User: The target is a DUF2057 domain-containing protein from Shewanella.

Target sequence: MMEYVMNMNMNTSILGTTISALALMTSISSHAASITTHDDLNVASINGKNVKFEKLVGLQEGATLIELTYHDLFQDHADDSGHWVRSDPLYLKLNLSANQQYHLTPPDIDNVDEARAFLAQPQVHIHVNGQSKQTVNLMTQSQLLTQLLID

Starting minibinder: GLKEVVAEALHAYEHGASEDTLRRIITELKEFAAMYSEMSDNSGGETAFANKQKSLMATAAARIDRRVLDEHIAAQ

Backbone model:
Amino acid sequence: MMEYVMNMNMNTSILGTTISALALMTSISSHAASITTHDDLNVASINGKNVKFEKLVGLQEGATLIELTYHDLFQDHADDSGHWVRSDPLYLKLNLSANQQYHLTPPDIDNVDEARAFLAQPQVHIHVNGQSKQTVNLMTQSQLLTQLLID
Amino acid sequence: GLKEVVAEALHAYEHGASEDTLRRIITELKEFAAMYSEMSDNSGGETAFANKQKSLMATAAARIDRRVLDEHIAAQ
């Protein structure tokens, strides 16, 4: 009798706590997307707002516009101060899905000539949760404005 | 209309513009962005997505200001 009553009270208390914890965990488990980039790419803004940190987490799903800049230092010799290559702003249109991790990488670029060829027709590789998904062209500011004219 | 504003913004980005001209262009592009945001809110599916993208693109275009313009011209 006493052991049964104690077990029911303990079980009822445990079940009540478990249900409450499960409900809270379900509410907390609503997550948005994240974006990371290769070191050669910098995210300057998302949806027209400047970004302040290296890894972008908690991004809302849906239509997104990502502003990127490319930068790299190329050295001909070990004691050379090198040649920086930097881009104007470049834009990526992306539809973010909830709970997805996006990683953006440029092509392999080993020298200044390859960097300039890249900037003449810039592209990024998009990986989702570590899997290569697609390669897309980036838009320059002029191409972004041209798209607004046409559309 | 809006097409003329976007053409002016493109010209300003490529060739420069006065501060007064940039302020007007920025204001009009923000009105453009608000229009597409409202159209997105009143749409569904792929149409809402496309209108939101246009709103975001117009918002990005409205970031054209003296500093951005000077950086672009210097990179030419």

All structures and binding effects here are predictions, and none of these binders has been made or tested.

What does E71S do to the binder?

Reply: E71S ranks far lower than the starting design. Glu71, in the binder's third helix, has no stable contact with the target, yet the serine mutant cannot be placed reliably. The contacts don't explain why.

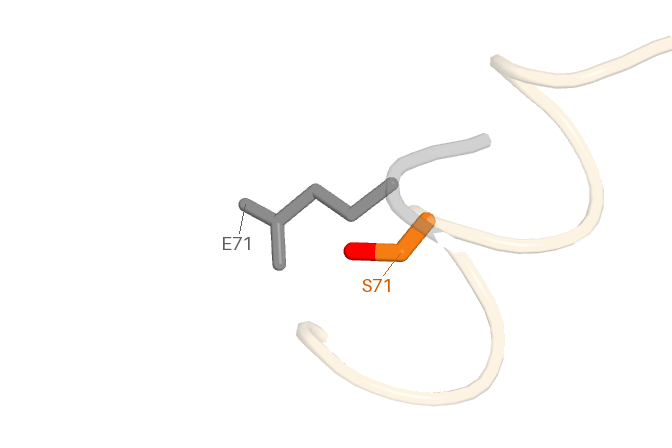
E71S, with no target residue near enough to draw; close-ups show old side chains in gray, new ones in orange and target residues in blue. The close-ups each come from a single predicted structure, whose polar contacts are dashed; the text goes by what most predictions agree on, which may be fewer bonds.

User: What about L10A, in the first helix?

Reply: L10A is predicted to diminish binding greatly. Leu10 rests against the target's Ser142 and Leu145, and with alanine no convincing complex forms. A methyl group is probably too small to cover that partly hydrophobic surface.

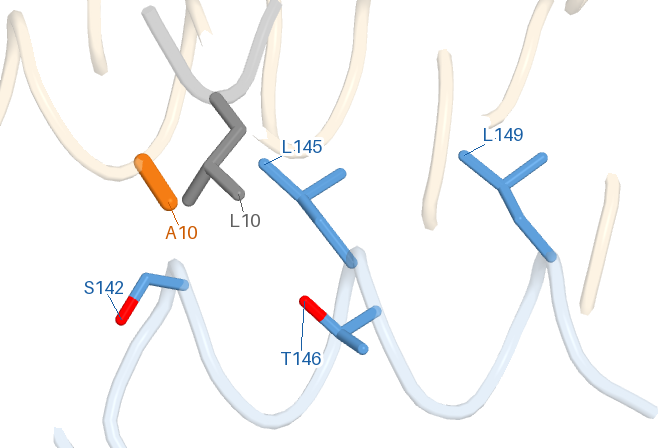
L10A beside the target's Ser142, Leu145, Thr146 and Leu149.

User: And K52N?

Reply: K52N ranks much lower. Lys52, in the third helix, lies against the target's Ala63, while the mutant's placement is uncertain. Asparagine may lack the length or the charge needed here.

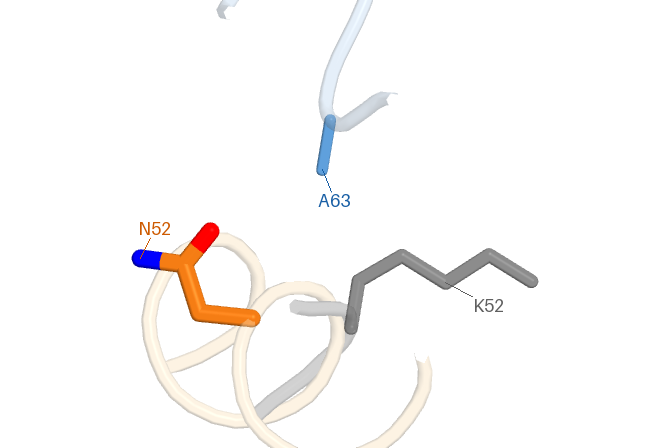
K52N near the target's Ala63, overlaid on the earlier pose.

User: How does M57N fare?

Reply: M57N ranks higher and becomes the best design so far. Met57, in the third helix, touched the target's Leu144, Gln147 and Leu148. Asparagine keeps Leu148 and hydrogen-bonds to the target's Lys93. Elsewhere, the binder's Tyr13 gains contact with Ser142 and Leu145, and its Ile64 with Leu145, though its Lys54 leaves Asp151. The new bond and extra packing may outweigh the losses.

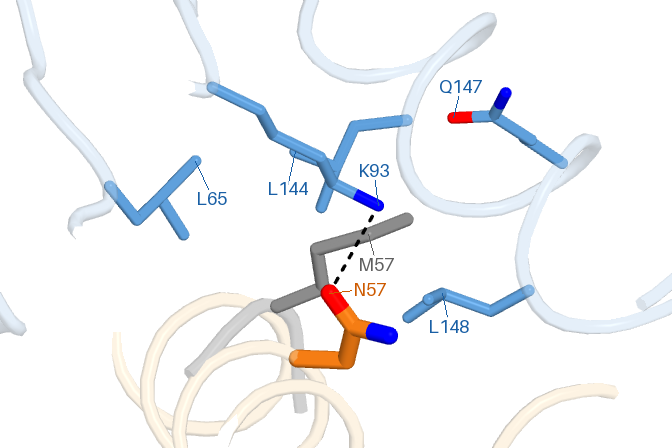
M57N among the target's Leu65, Lys93, Leu144, Gln147 and Leu148.

User: What if Y13L, L56H and R63Y are added together?

Reply: Y13L, L56H and R63Y together rank far below the best design so far. Leu13 keeps tyrosine's contacts with the target's Gln141, Ser142 and Leu145. His56 still touches the target's Asn47 and hydrogen-bonds to the Ala63 backbone, but loses leucine's packing against Thr64 and Leu65. Tyr63 retains a hydrogen bond to the target's Asn50, while giving up arginine's bond to the Gly48 backbone and salt bridge with Glu67.

The binder's hydrogen bonds from Asn57 to Lys93 and from Arg67 to Gln141 also disappear. These losses could explain the drop, but no single mutation can be blamed.

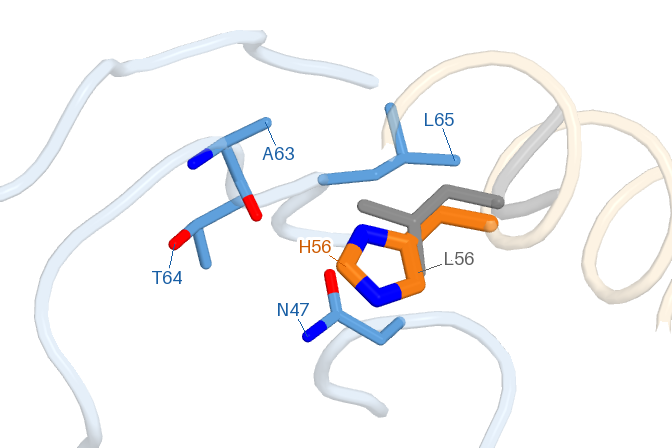
L56H with the target's Asn47, Ala63, Thr64 and Leu65.

User: And the combination of Q53E, N57M and A58V?

Reply: Q53E, N57M and A58V are jointly predicted to boost binding, making this mutant the best design so far. Gln53 touched the target's Ala63, whereas Glu53 lies against its oppositely charged Lys93. The restored Met57 gives up the hydrogen bond to Lys93 but contacts the target's Met139, Leu144, Gln147 and Leu148. Val58 reaches Leu148, which alanine did not steadily touch.

The binder's Lys54 also gains contact with Leu148, and its Ala60 with Tyr91. Fuller hydrophobic coverage and complementary charge plausibly help, though the three mutations' contributions can't be separated.

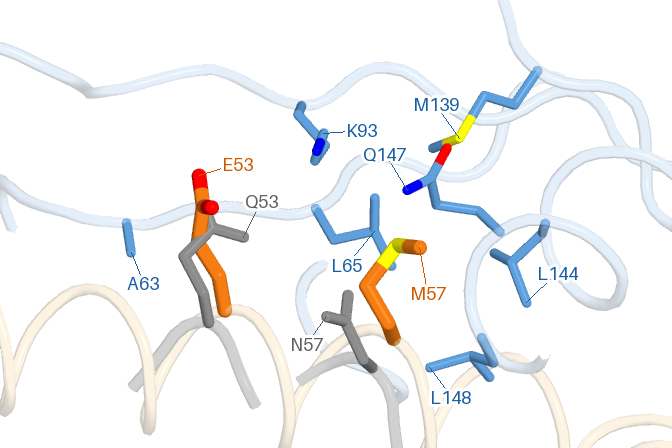
N57M and Q53E amid the target's Ala63, Leu65, Lys93, Met139, Leu144, Gln147 and Leu148.

User: What happens with K52Q on that background?

Reply: K52Q ranks much lower. Glutamine loses lysine's contact with the target's Ala63, and the binder shifts. Its Lys54 leaves Leu148, its Met57 leaves Met139, and its Arg63 loses the hydrogen bond to Gly48. Both amides fare poorly at position 52, suggesting that lysine's reach or charge helps seat the binder.

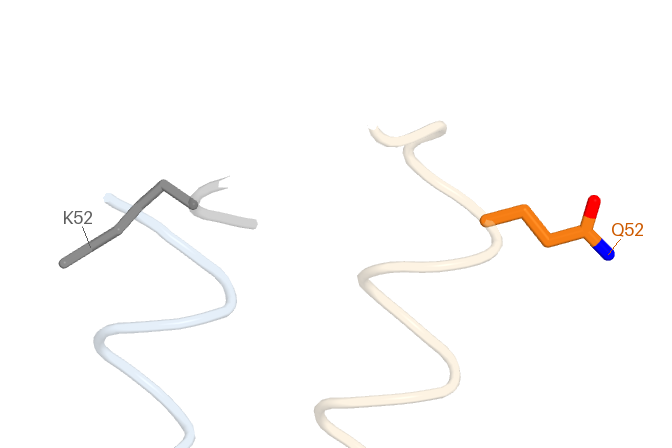
K52Q, with the old binder overlaid on the new pose and no target residue within drawing range.

User: How about E71A?

Reply: E71A is predicted to diminish binding sharply. Neither side chain holds a contact with the target. The binder's Arg63 gains packing against Glu67 and its Lys54 loses Leu148, which hardly accounts for the drop. Since serine also fared poorly, Glu71 may matter indirectly, perhaps through its charge.

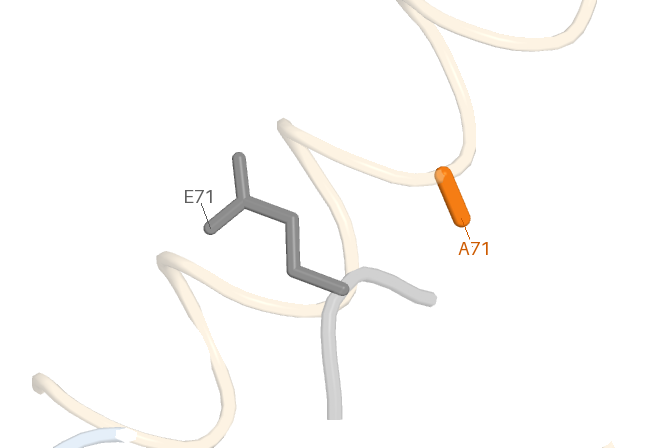
E71A, with the old binder overlaid on the new pose and no target residue close enough to show.

User: What does K3S do?

Reply: K3S ranks far lower. Lys3, early in the first helix, leans on the target's Leu149 and hydrogen-bonds to its backbone. The mutant has no dependable pose, possibly because serine is too short to do either job.

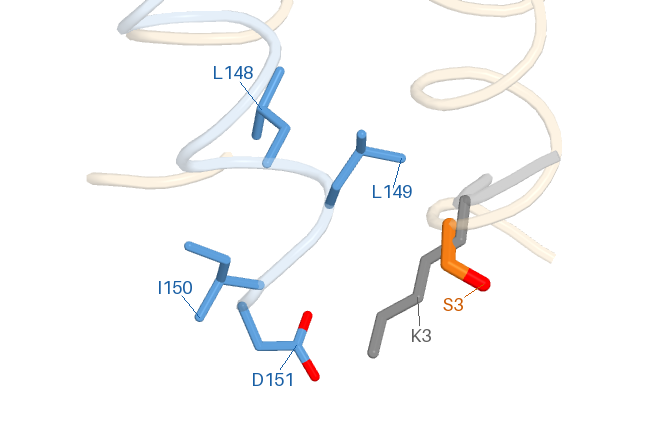
K3S near the target's Leu148, Leu149, Ile150 and Asp151, overlaid on the earlier pose.

User: What about F49I, K54E and L56F together?

Reply: With F49I, K54E and L56F, the mutant ranks much lower. In the best design so far, Phe49 touches the target's Ala63 and Asn95, Lys54 touches Leu148 and forms a salt bridge with Asp151, and Leu56 nestles against Asn47, Ala63, Thr64 and Leu65. The mutant cannot be positioned with confidence. Changed hydrophobic shapes or the reversed charge could be responsible.

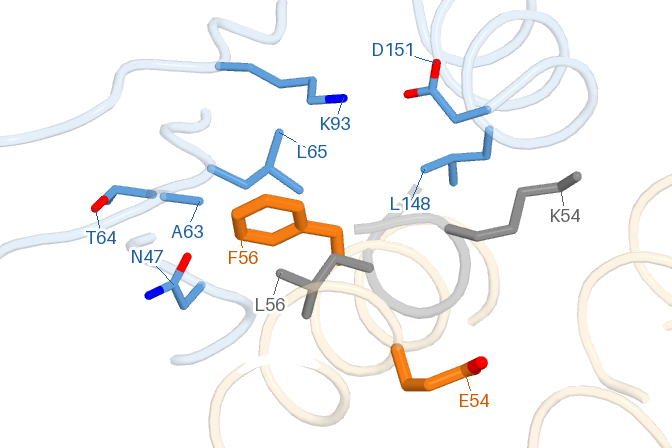
L56F and K54E with the target's Asn47, Ala63, Thr64, Leu65, Lys93, Leu148 and Asp151.

User: And Y13K?

Reply: Y13K brings a large predicted loss of binding. Tyr13 lies against the target's Gln141, and with lysine no clear binding arrangement emerges. A flexible, charged chain may be a poor substitute for the broad ring.

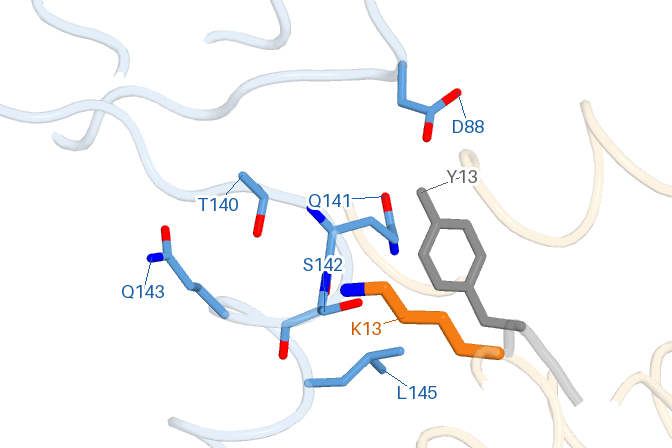
Y13K near the target's Asp88, Thr140, Gln141, Ser142, Gln143 and Leu145, overlaid on the earlier pose.

User: What does K54E do alone?

Reply: K54E alone ranks far lower, with no reliable placement. Glutamate cannot replace lysine's salt bridge with the target's Asp151 and would likely repel it. This mutation could have sufficed for the earlier triple mutant's drop, so the effects of F49I and L56F remain unknown.

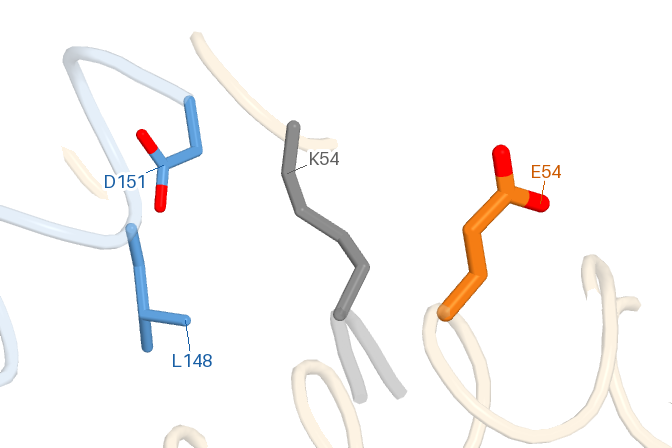
K54E beside the target's Leu148 and Asp151.

User: How does E53L compare?

Reply: E53L is predicted to diminish binding severely. Glu53 rests against the target's Lys93, while the leucine mutant finds no well-defined position. A hydrophobic side chain probably suits this charged neighbor less well.

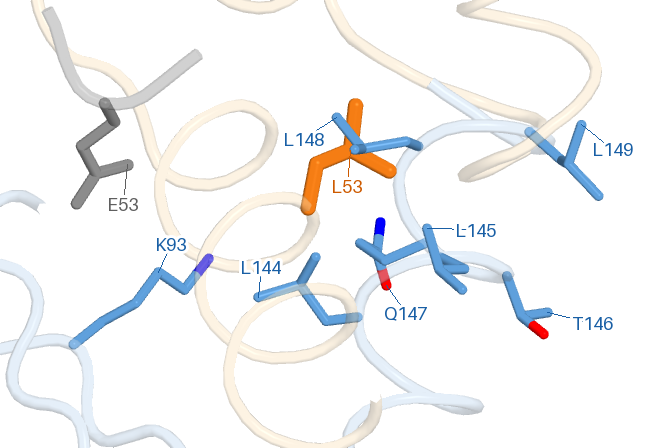
E53L with the target's Lys93 and Leu144 through Leu149, overlaid on the earlier pose.

User: And E53N?

Reply: E53N also ranks much lower. Asparagine loses the contact with the target's Lys93 and makes no other lasting one. Polarity alone seems insufficient, and glutamate's length, charge or both may matter.

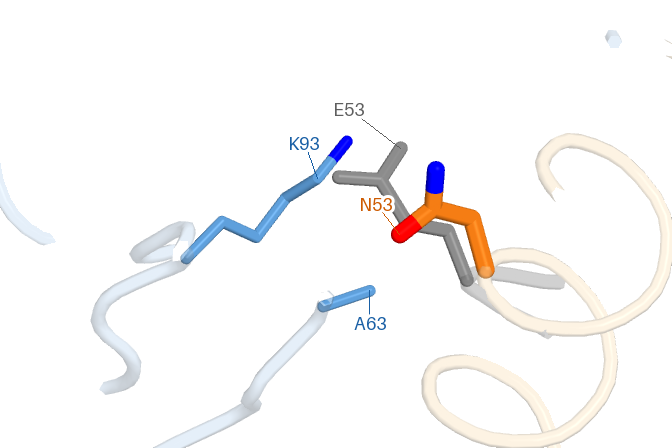
E53N near the target's Ala63 and Lys93.

User: What about combining Y13D, E53H and K54R?

Reply: The Y13D, E53H and K54R mutant ranks far lower, and its pose is unresolved. It removes the ring beside the target's Gln141 and the acid beside Lys93, and alters the side chain contacting Leu148 and Asp151. Arginine preserves the positive charge, but its own effect can't be judged here.

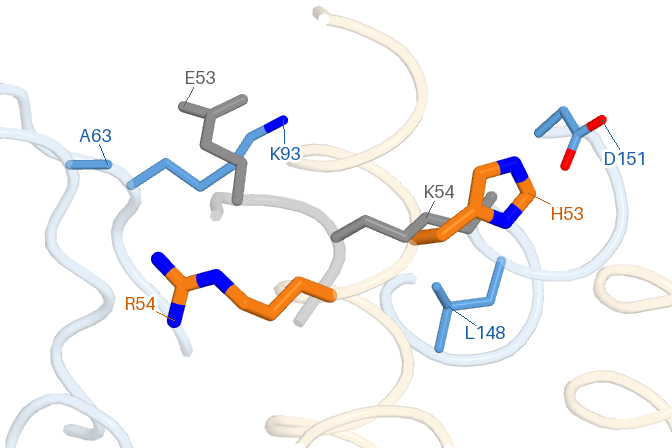
K54R and E53H near the target's Ala63, Lys93, Leu148 and Asp151, overlaid on the earlier pose.

User: What does R66Q do?

Reply: R66Q ranks higher and is carried forward. Neither arginine nor glutamine at this third-helix position keeps a contact with the target, but the binder's Tyr13 gains a hydrogen bond to Gln141. The benefit appears indirect, and the contacts don't show how it arises.

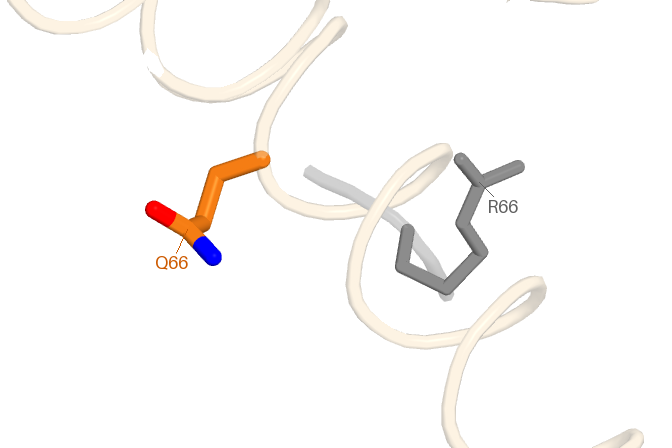
R66Q, with the old binder overlaid on the new pose and no target residue near enough to appear.

User: Which design is best overall?

Reply: The R66Q mutant, which also carries Q53E and A58V, with position 57 back to its original methionine. It ranks far higher than the start, and its interface is predicted with confidence.

Final sequence: GLKEVVAEALHAYEHGASEDTLRRIITELKEFAAMYSEMSDNSGGETAFANKEKSLMVTAAARIDQRVLDEHIAAQ

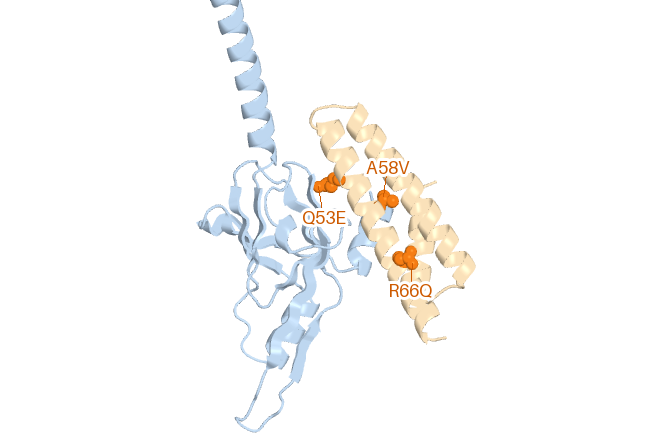
The final complex, with the target pale blue, the binder pale orange and side chains differing from the start as orange spheres.

User: What does this target want from a binder?

Reply: The predictions favor hydrophobic coverage of the target helix bearing Leu144, Leu145, Leu148 and Leu149, supplied by the binder's Val6, Leu10, Met57, Val58, Ala60 and Ile64. Position 57 also accommodated asparagine in an earlier design. On the neighboring strands, the binder's Phe49, Lys52 and Leu56 gather around the target's Ala63.

Around that core, they favor long polar side chains on the binder: Lys3 for the Leu149 backbone, Glu53 for Lys93, Lys54 near Leu148 and Asp151, and Tyr13 for Gln141. The binder's Arg63 and Arg67 both form salt bridges with the target's Glu67, though neither was changed alone.

They also favor glutamine over arginine at binder position 66 and keeping Glu71, although neither steadily touches the target. They disfavor shortening Lys3, Leu10 or Lys52, putting lysine at 13, replacing Glu53 with leucine or asparagine, and reversing the charge at 54.